How does a small protein hold on to a surface that mixes positive charge with exposed greasy patches? Lysines and arginines offer salt bridges, but charged groups give up water reluctantly, while nonpolar side chains need a close fit. That is the problem posed by our target, a sulfotransferase family 2 domain-containing protein from Ruegeria. All structures and outcomes here come from a predictive model, and real binding may differ.

The target: MIGSKKKIVFVHIPKTGGSSVAWALRKEFDRPNPLQRSLKSLDKRTLNTGLYPKSKFQPLPVHAKATDYVQHLGDRYWAMHSLAFVRNPFDLQISLFSYIQQTDIHPLHNAIKDISFREFIIEYCGTECSPNCQSSYVLDPQDRCIVGTVGRLENLNADFRSFCSEIGVNATLDHENKSKRSRRIAEYYDPELTEMVINAFRPDFDLLGYSTDPHDLSYAQMKLAQHPRLQPHLSVV

The starting binder, 76 residues long: MMTWEEAKKIARRIGKKYLNKKQRKEMEEIFDEDGGEGYDDVIEFLFKYVLKSDDAEADDDFDDVFDAFWEWKYNE

Predicted structure:
Amino acid sequence: MIGSKKKIVFVHIPKTGGSSVAWALRKEFDRPNPLQRSLKSLDKRTLNTGLYPKSKFQPLPVHAKATDYVQHLGDRYWAMHSLAFVRNPFDLQISLFSYIQQTDIHPLHNAIKDISFREFIIEYCGTECSPNCQSSYVLDPQDRCIVGTVGRLENLNADFRSFCSEIGVNATLDHENKSKRSRRIAEYYDPELTEMVINAFRPDFDLLGYSTDPHDLSYAQMKLAQHPRLQPHLSVV
Amino acid sequence: MMTWEEAKKIARRIGKKYLNKKQRKEMEEIFDEDGGEGYDDVIEFLFKYVLKSDDAEADDDFDDVFDAFWEWKYNE
């Protein structure tokens, strides 16, 4: 999502709490023209001609990668404040499994609705139906970080507040993160499933610095190599 | 690709968990407004009941609804 007023790029990684961040920043993001929306809405209620063009909501898909934003914005990207949130990779798999089981319109719903989490990891972990590594959303082709702030779901409120303070945005999360919900991440994993997730999502452990022990709920220790142009207050163009 | 009907189906599933009967009826009235252009109003409505709940899955449940309507709106 792009916000031109405060020069924000939000790289929204699936299932990482990014929707709460996007909602908190909703007033900062670029929006359709209010007059064009009103005319389209009136036509839909009256003549329904389709003659009024859609207002562009955003130029890129909801889960576009940082590299997609670099391609779209060109050199302007490096003058913008880029943000992404990441999640413990073990927890992310549980969230994905739960989503597919509950979402009857998901292409894999019928295959996954009646299997265990263990069976889900064995059959689908690291396949085309499992999401890419979270690190792939924030890295360039040389594995350099091109996102200025990579926050953690496990520290959502503090990491979000730090970002907003740094860029001079007056936004808050309107709720306390309920991260004390007792989804015992380690209860879903044995050594076999643990190894499969580590192998499938190796960069998330090595570069984002998440523990390979599903019992270790410490904050991620980022090990990202920074792109030389990633200094938001210093433009090299 | 997410459709308007598919996004509403996700919202109704979440609504059964967090909304009472009166609130679910209120949400359906929002769906009928502006031929589906009111997706911000649906998200704002669900924000009040989902994210402000004490439910341990509230953040994941809100993500599911937010992403569904956002994907639909981007493709619409």
């Amino acid at each position: 999502m792009i916000g031109s007023k405060k020069k924000i790029v939000f790289v929204h990684i699936p299932k990482t709490g990014g929707s709460s961040v996007a909602w908190a920043l909703r007033k900062e993001f670029d929006r359709p023209n209010p007059l064009q929306r009103s005319l389209k809405s009136l036509d839909k209620r009256t003549l329904n001609t389709g003659l009024y063009p859609k207002s562009k909501f955003q130029p890129l898909p909801v889960h576009a990668k940082a590299t997609d934003y670099v391609q779209h914005l060109g050199d302007r990207y490096w003058a913008m404040h880029s943000l992404a949130f990441v999640r413990n990779p073990f927890d992310l798999q549980i969230s994905l499994f739960s989503y597919i089981q509950q979402t009857d319109i998901h292409p894999l719903h019928n295959a996954i609705k009646d299997i265990s989490f263990r069976e889900f990891i064995i059959e689908y972990c690291g396949t085309e139906c499992s999401p890419n590594c979270q690190s792939s959303y924030v890295l360039d082709p040389q594995d350099r970080c091109i996102v200025g702030t990579v926050g953690r779901l496990e520290n959502l409120n503090a990491d979000f507040r730090s970002f907003c303070s740094e860029i001079g945005v007056n936004a808050t999360l309107d709720h306390e993160n309920k991260s004390k919900r007792s989804r015992r991440i380690a209860e879903y994993y044995d050594p076999e499933l643990t190894e499969m997730v580590i192998n499938a999502f190796r960069p998330d452990f090595d570069l984002l610095g998440y523990s390979t022990d599903p019992h270790d709920l410490s904050y991620a220790q980022m090990k990202l190599a920074q792109h030389p142009r990633l200094q938001p207050h210093l433009s090299v163009v | 690709m997410m459709t308007w009907e598919e996004a509403k189906k996700i919202a109704r599933r979440i609504g059964k968990k967090y909304l009472n009967k009166k609130q679910r009826k209120e949400m359906e009235e929002i769906f009928d407004e502006d031929g589906g252009e009111g997706y911000d109003d649906v998200i704002e409505f669900l924000f009040k009941y989902v994210l402000k709940s004490d439910d341990a899955e509230a953040d994941d449940d809100f993500d599911d609804v937010f992403d569904a309507f956002w994907e639909w709106k981007y493709n619409e």

Each mutant edits the binder and is compared with the working design, the best so far, which begins as this sequence.

What happens with Lys9 to Arg, Asp34 to Glu, Asp60 to Ile and Asp63 to Glu? Predicted binding is far weaker, with no reliable pose. In helix 4, Asp60 pairs with target Arg87, Arg181 and Arg183, which isoleucine cannot do, and Asp63 hydrogen-bonds to target Ser19. Losing that polar fit may be costly, though four edits share the blame.

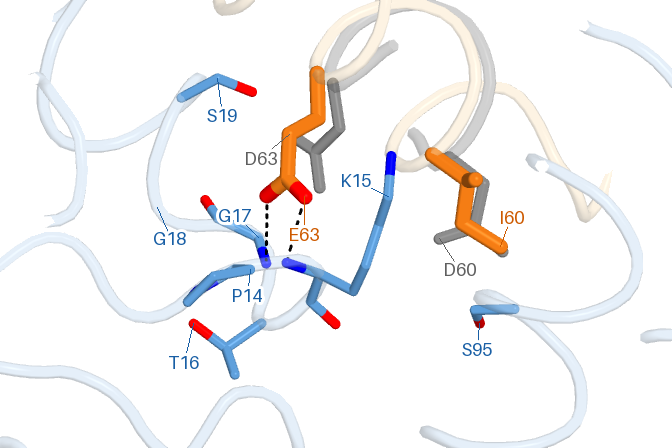
Asp63 to Glu and Asp60 to Ile near target Lys15, Ser19 and Ser95, with old side chains gray, new ones orange and target residues blue. The close-ups each come from a single predicted structure, whose polar contacts are dashed; the text follows the consensus of the predictions, so the two can differ.

How about Asp40 to Glu, Ala56 to Glu and Glu71 to Tyr? This mutant falls far behind in the prediction and has no trustworthy placement. The original residues hardly touch the target, so their contacts offer no explanation.

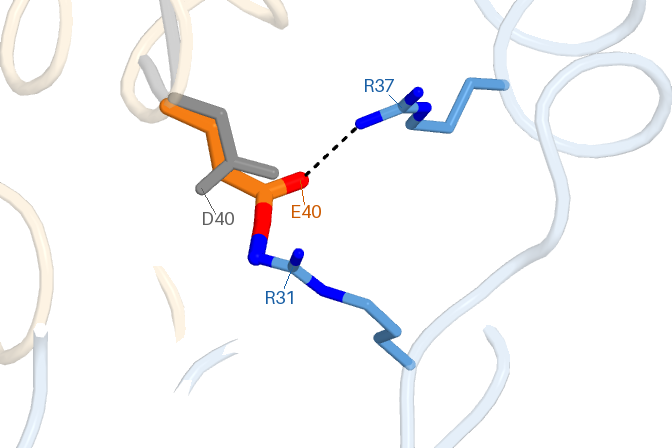
Asp40 to Glu, with target Arg31 and Arg37.

Suppose we pair Glu44 to Asp with Ala56 to Glu? Predicted binding is weaker. In helix 3, Asp44 rests against target Trp23 as the glutamate did, while Glu56, in a loop, meets target Lys180 where alanine only brushed Arg181. Nothing here clearly accounts for the decline.

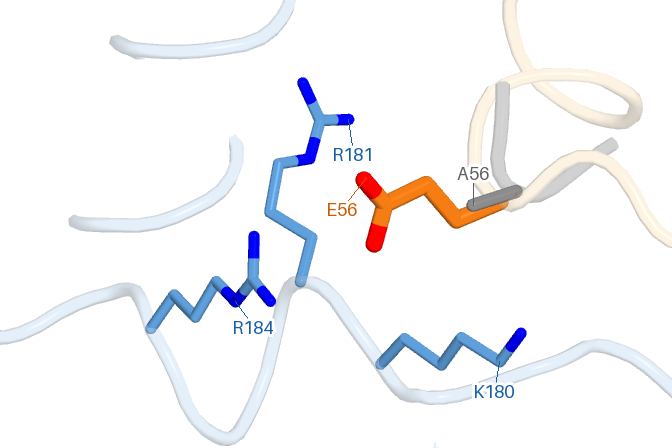
Ala56 to Glu, with target Lys180, Arg181 and Arg184.

What follows from Asp34 to Ala, Ser53 to Leu, Trp70 to Asp and Glu76 to Asp? The prediction puts this mutant far behind, without a dependable pose. Trp70, in helix 4, covers target Met1, Phe57, Gln58 and Val62, a largely nonpolar patch that probably suits a small acid poorly. Alanine at 34 also cannot keep helix 2's salt bridge to target Arg45.

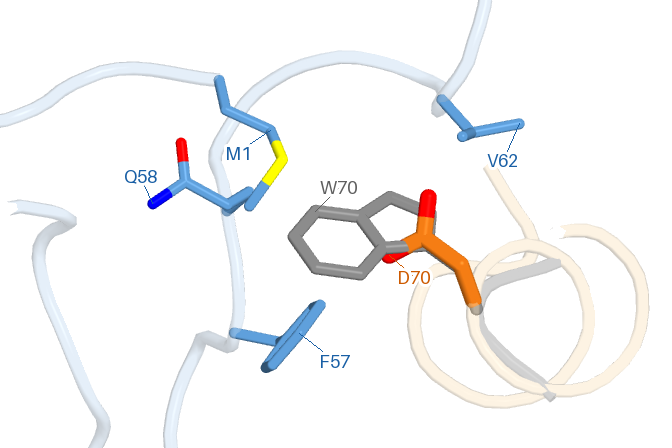
Trp70 to Asp, overlaid on the earlier pose, with target Met1, Phe57, Gln58 and Val62.

And Ala56 to Glu with Phe66 to Tyr? Predicted binding is much weaker, and the binder's position is uncertain. Phe66, in helix 4, lies against target Ser19 and Ala22. An added hydroxyl might be awkward there in this setting, but we cannot separate the two edits.

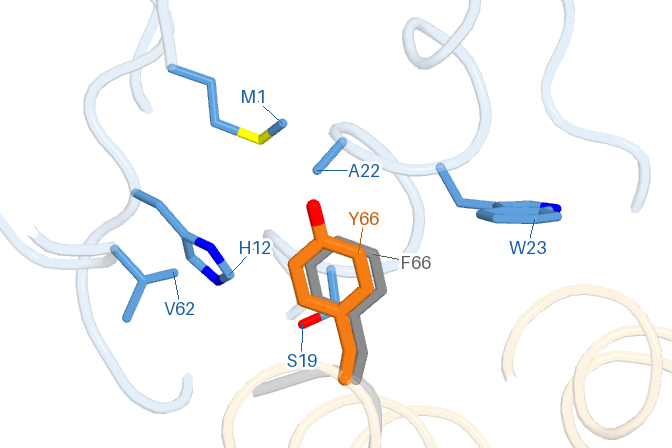
Phe66 to Tyr, with target His12, Ser19, Ala22 and Trp23.

What do Gly36 to Glu, Glu44 to Asp and Asp67 to Met do? The mutant comes out ahead in the prediction and becomes the working design, carrying all three. In helix 4, Met67 trades aspartate's hydrogen bonds to target His12 and Ser19 for packing against target Val62 and His63, perhaps sparing the cost of burying a charge. Asp44 now hydrogen-bonds to target Trp23 and pairs with Arg26, which it did not do in the earlier mutant. Glu36 makes no lasting contact.

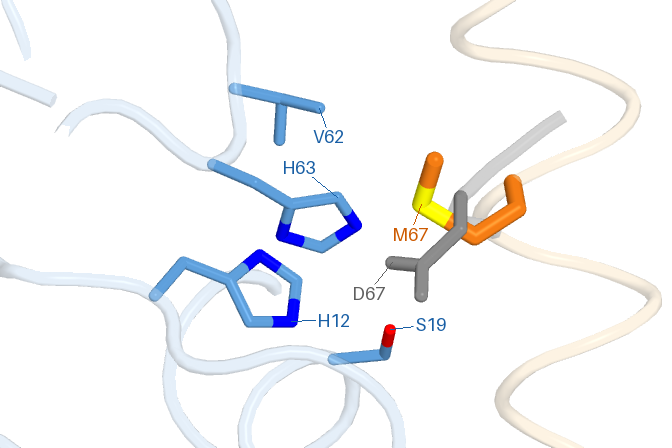
Asp67 to Met, with target His12, Ser19, Val62 and His63.

Where do Arg13 to Glu and Asp63 to His take us? Far behind in the prediction, with no convincing pose. Arg13, in helix 1, only grazes target Gln102, whereas Asp63 pairs with target Lys15 and hydrogen-bonds to Ser19. Histidine lacks the negative charge, making it the likelier cause.

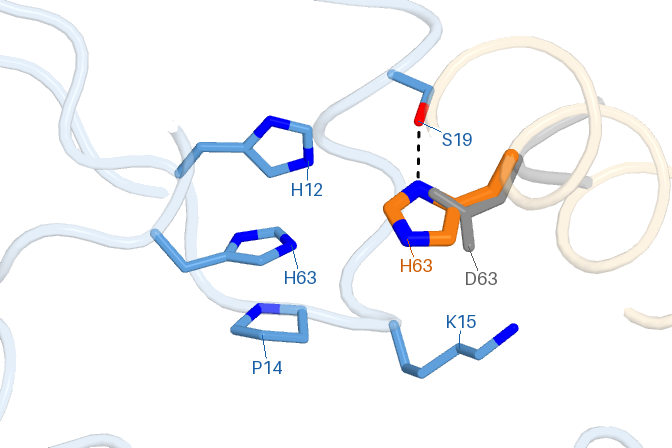
Asp63 to His, with target His12, Lys15 and Ser19.

What about Glu6 to Asn with Asp40 to Glu? Predicted binding is stronger, and both edits enter the working design. Position 6, in helix 1, barely reaches target Ile105 either way. In helix 3, Glu40 keeps its contact with target Trp23 and adds a salt bridge to Arg31. The extra methylene plausibly supplies the reach, although the same edit fared badly in other company.

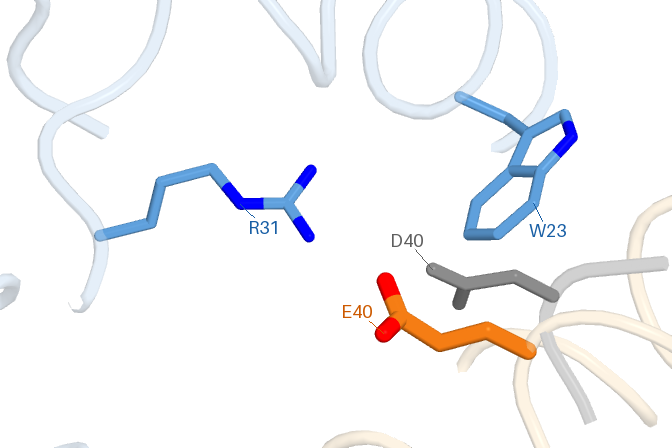
Asp40 to Glu, with target Trp23 and Arg31.

How do Ala56 to Glu and Phe66 to Tyr behave on this background? They come out far behind in the prediction. Ala56 nestles against target Lys180, Arg181 and Arg184, while glutamate only skims Arg183 and Arg184. Tyr66 keeps target Ser19, Ala22 and Trp23 but loses Met1 and His12. Both positions seem to fit more loosely here.

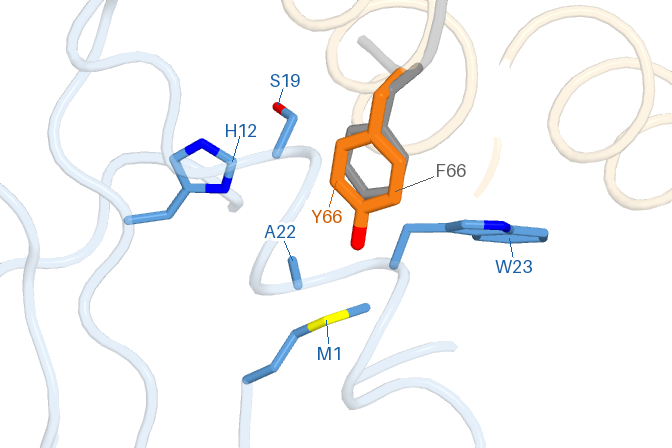
Phe66 to Tyr, with target Met1, His12, Ser19, Ala22 and Trp23.

What if we combine Asp41 to Ala, Asp59 to Leu and Phe66 to Tyr? Predicted binding is weaker. Position 41 stays clear of the target, and Tyr66 again loses target Met1 and His12. In helix 4, Leu59 packs against target Leu156 and His175, giving up aspartate's hydrogen bond to His175 and salt bridge to Arg181. The new packing may not cover these combined losses.

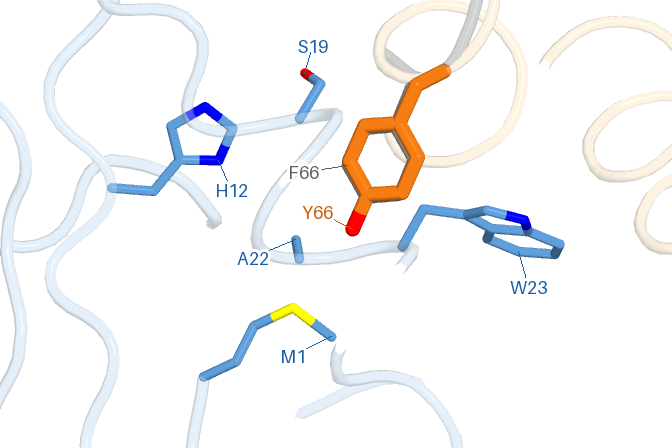
Phe66 to Tyr, with target Met1, His12, Ser19, Ala22 and Trp23.

What comes of Glu36 to Arg, Asp44 to Leu, Leu51 to Phe and Lys73 to His? The mutant lands far behind in the prediction. Helix 3 loses two salt bridges, from Glu36 to target Lys44 and from Asp44 to target Arg26, suggesting that its acids matter. Phe51 keeps target His175, loses Asp174 and moves its backbone hydrogen bond from Lys178 to Arg181. His73 gains a backbone bond to target Lys54.

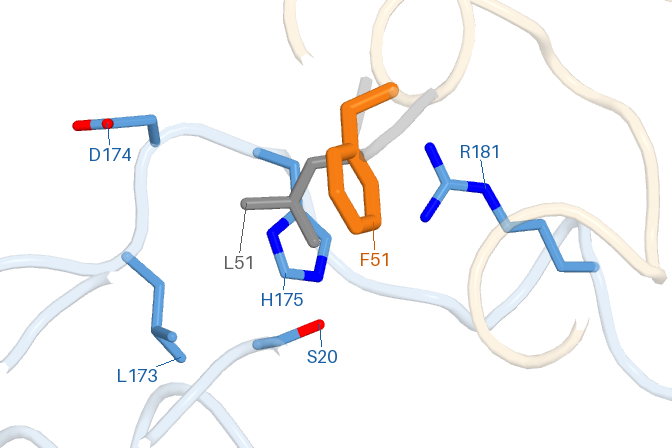
Leu51 to Phe, with target Leu173, Asp174, His175 and Arg181.

And Glu40 to Phe, Leu51 to Val, Met67 to Leu and Trp70 to Gln? Predicted binding is much weaker. Phe40 touches target Arg31 but cannot form a salt bridge, and Leu67 swaps target Val62 for His12. The shorter Val51 holds only target His175, and Gln70 scarcely touches the patch tryptophan covered. Several small losses probably add up.

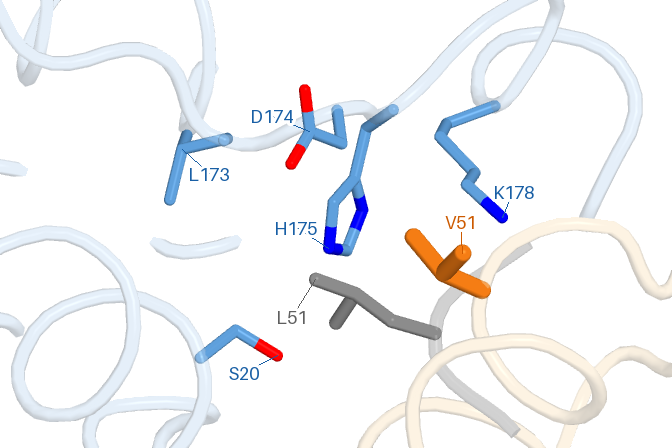
Leu51 to Val, with target Leu173, Asp174, His175 and Lys178.

How does the binder take Glu40 to Asp, Glu57 to Ala and Phe66 to Arg? It drops far behind in the prediction. Asp40 no longer reaches target Arg31, and Ala57 loses only marginal contacts. Arg66 finds target Asp174, but the pose shifts and binder Asp44 leaves target Trp23 and Arg26. One new salt bridge apparently cannot repay that rearrangement.

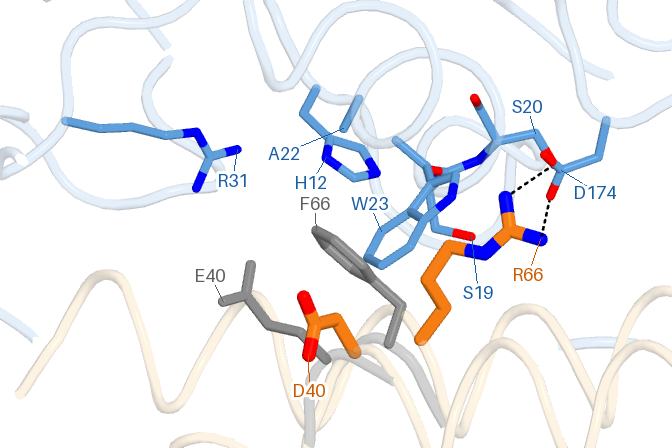
Phe66 to Arg and Glu40 to Asp, with target Ser19, Trp23, Arg31 and Asp174.

What about Glu36 to Gln, Glu37 to Ala and Tyr74 to Asp? Predicted binding is far weaker. Gln36 gives up the salt bridge to target Lys44, while position 37 has little contact either way. Tyr74, in helix 4, hydrogen-bonds to the backbone of target Gln58, Pro59 and Leu60. Aspartate, presumably too short, merely brushes target Lys56.

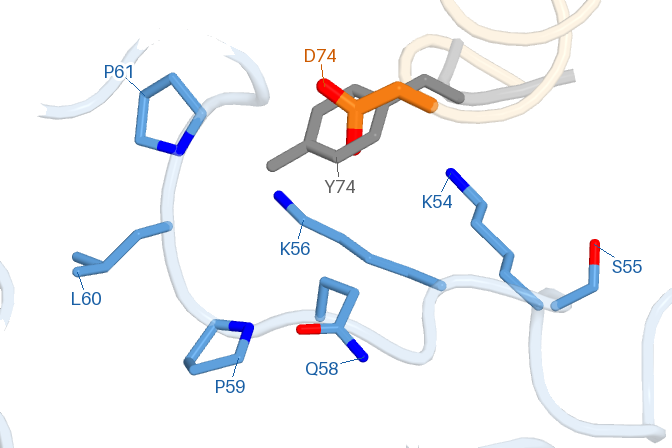
Tyr74 to Asp, with target Lys56, Gln58, Pro59 and Leu60.

Suppose we try Asp59 to Leu with Trp70 to Met? The mutant comes out about level in the prediction, and the working design stays. Leu59 exchanges aspartate's polar bonds for packing against target Leu156 and Asn177. Met70 keeps target Met1 and gains Phe57 in place of Lys54 and Val62, so a sizeable nonpolar side chain may suffice there.

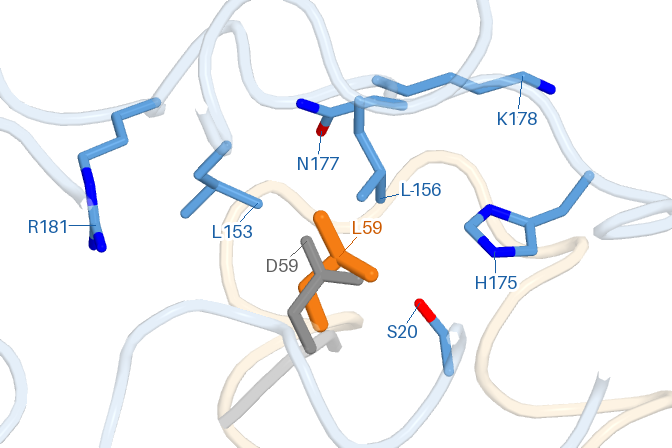
Asp59 to Leu, with target Leu153, Leu156, His175, Asn177 and Arg181.

What happens with Ala56 to Glu, Asp59 to Leu, Phe66 to Tyr and Glu71 to Tyr? Predicted binding is stronger, and all four join the working design. Glu56 now forms a salt bridge with target Arg184, and Leu59 packs against target Leu153, Leu156 and His175. Tyr66 retains target Ser19 and Trp23, while Tyr71, in helix 4, lightly touches target Val62, His63 and Tyr99 where glutamate made no lasting contact. The edits at 56 and 66 fell far behind on this same background, so adding Leu59 and Tyr71 reverses the result, though neither earns the credit alone.

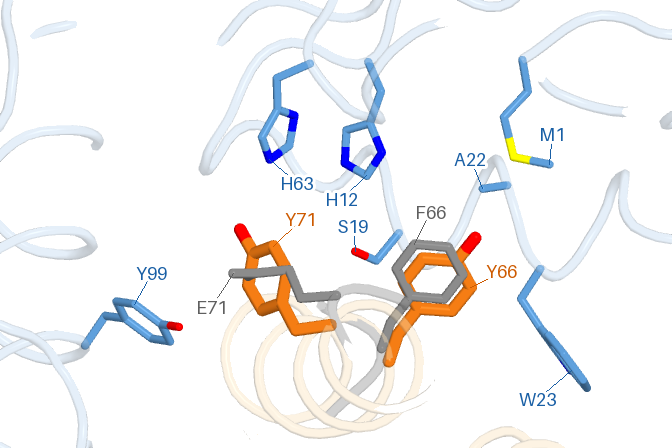
Phe66 to Tyr and Glu71 to Tyr, with target Ser19, Trp23, His63 and Tyr99.

What do Glu37 to Thr, Leu59 to Ser, Asp63 to Thr and Glu76 to Asn do? The prediction places the mutant far behind, with no credible pose. Serine offers little to the target leucines around position 59. Neutral residues at 63 and at the terminal position 76 cannot keep the salt bridges to target Lys15 and Lys54. Any of these could contribute.

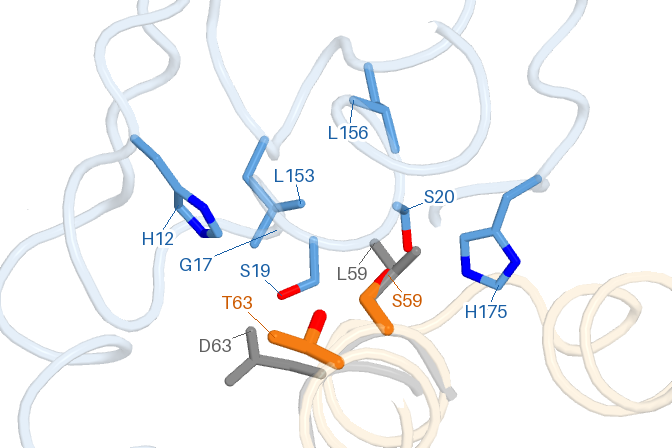
Leu59 to Ser and Asp63 to Thr, overlaid on the earlier pose, with target Ser19, Leu153, Leu156 and His175.

And Leu51 to Phe with Ser53 to Asp? Predicted binding is much weaker, again without a reliable pose. Leu51 packs against target His175 and bonds to it through the backbone, while Ser53, in the adjoining loop, barely touches it. A ring may fit poorly, or the new acid may repel target Asp174 and Glu176.

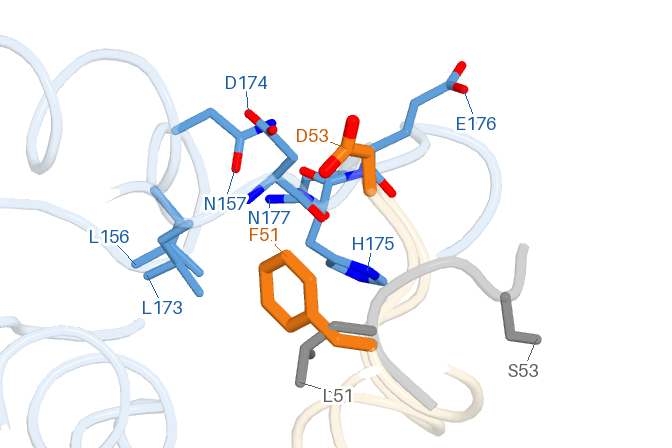
Leu51 to Phe and Ser53 to Asp, overlaid on the earlier pose, with target Asp174, His175 and Glu176.

The best design overall is therefore the working design carrying Asn6, Glu36, Glu40, Asp44, Glu56, Leu59, Tyr66, Met67 and Tyr71. Its interface is confidently modelled, and its predicted binding is far stronger than the starting binder's.

Its sequence: MMTWENAKKIARRIGKKYLNKKQRKEMEEIFDEDGEEGYEDVIDFLFKYVLKSDDEEALDDFDDVYMAFWYWKYNE

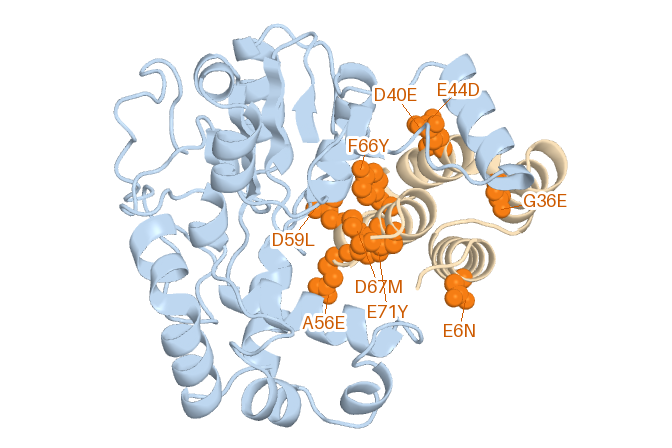
The whole final complex, target pale blue and binder pale orange, with side chains that differ from the start as orange spheres.

So what does this target want? The predictions favor nonpolar packing by helices 3 and 4, supported by well-placed acids. Binder Ile43, Phe47, Phe62 and an aromatic ring at 66 gather around target Trp23. Binder Leu51 and Leu59 meet target His175, while Met67 and a large nonpolar residue at 70 cover the region around target Val62. Among the binder's acids, Glu40 pairs with target Arg31, Asp44 with Arg26, Glu56 with Arg184, Asp60 with Arg87, Asp63 with Lys15 and Glu76 with Lys54.

The predictions argue against replacing Asp60, Asp63 or Leu51, putting arginine at 66, placing polar residues at 70 or shrinking Tyr74. Each warning comes from edits made in groups, and the same edit can fall behind in one combination and come out ahead in another, so judge each side chain together with its neighbors.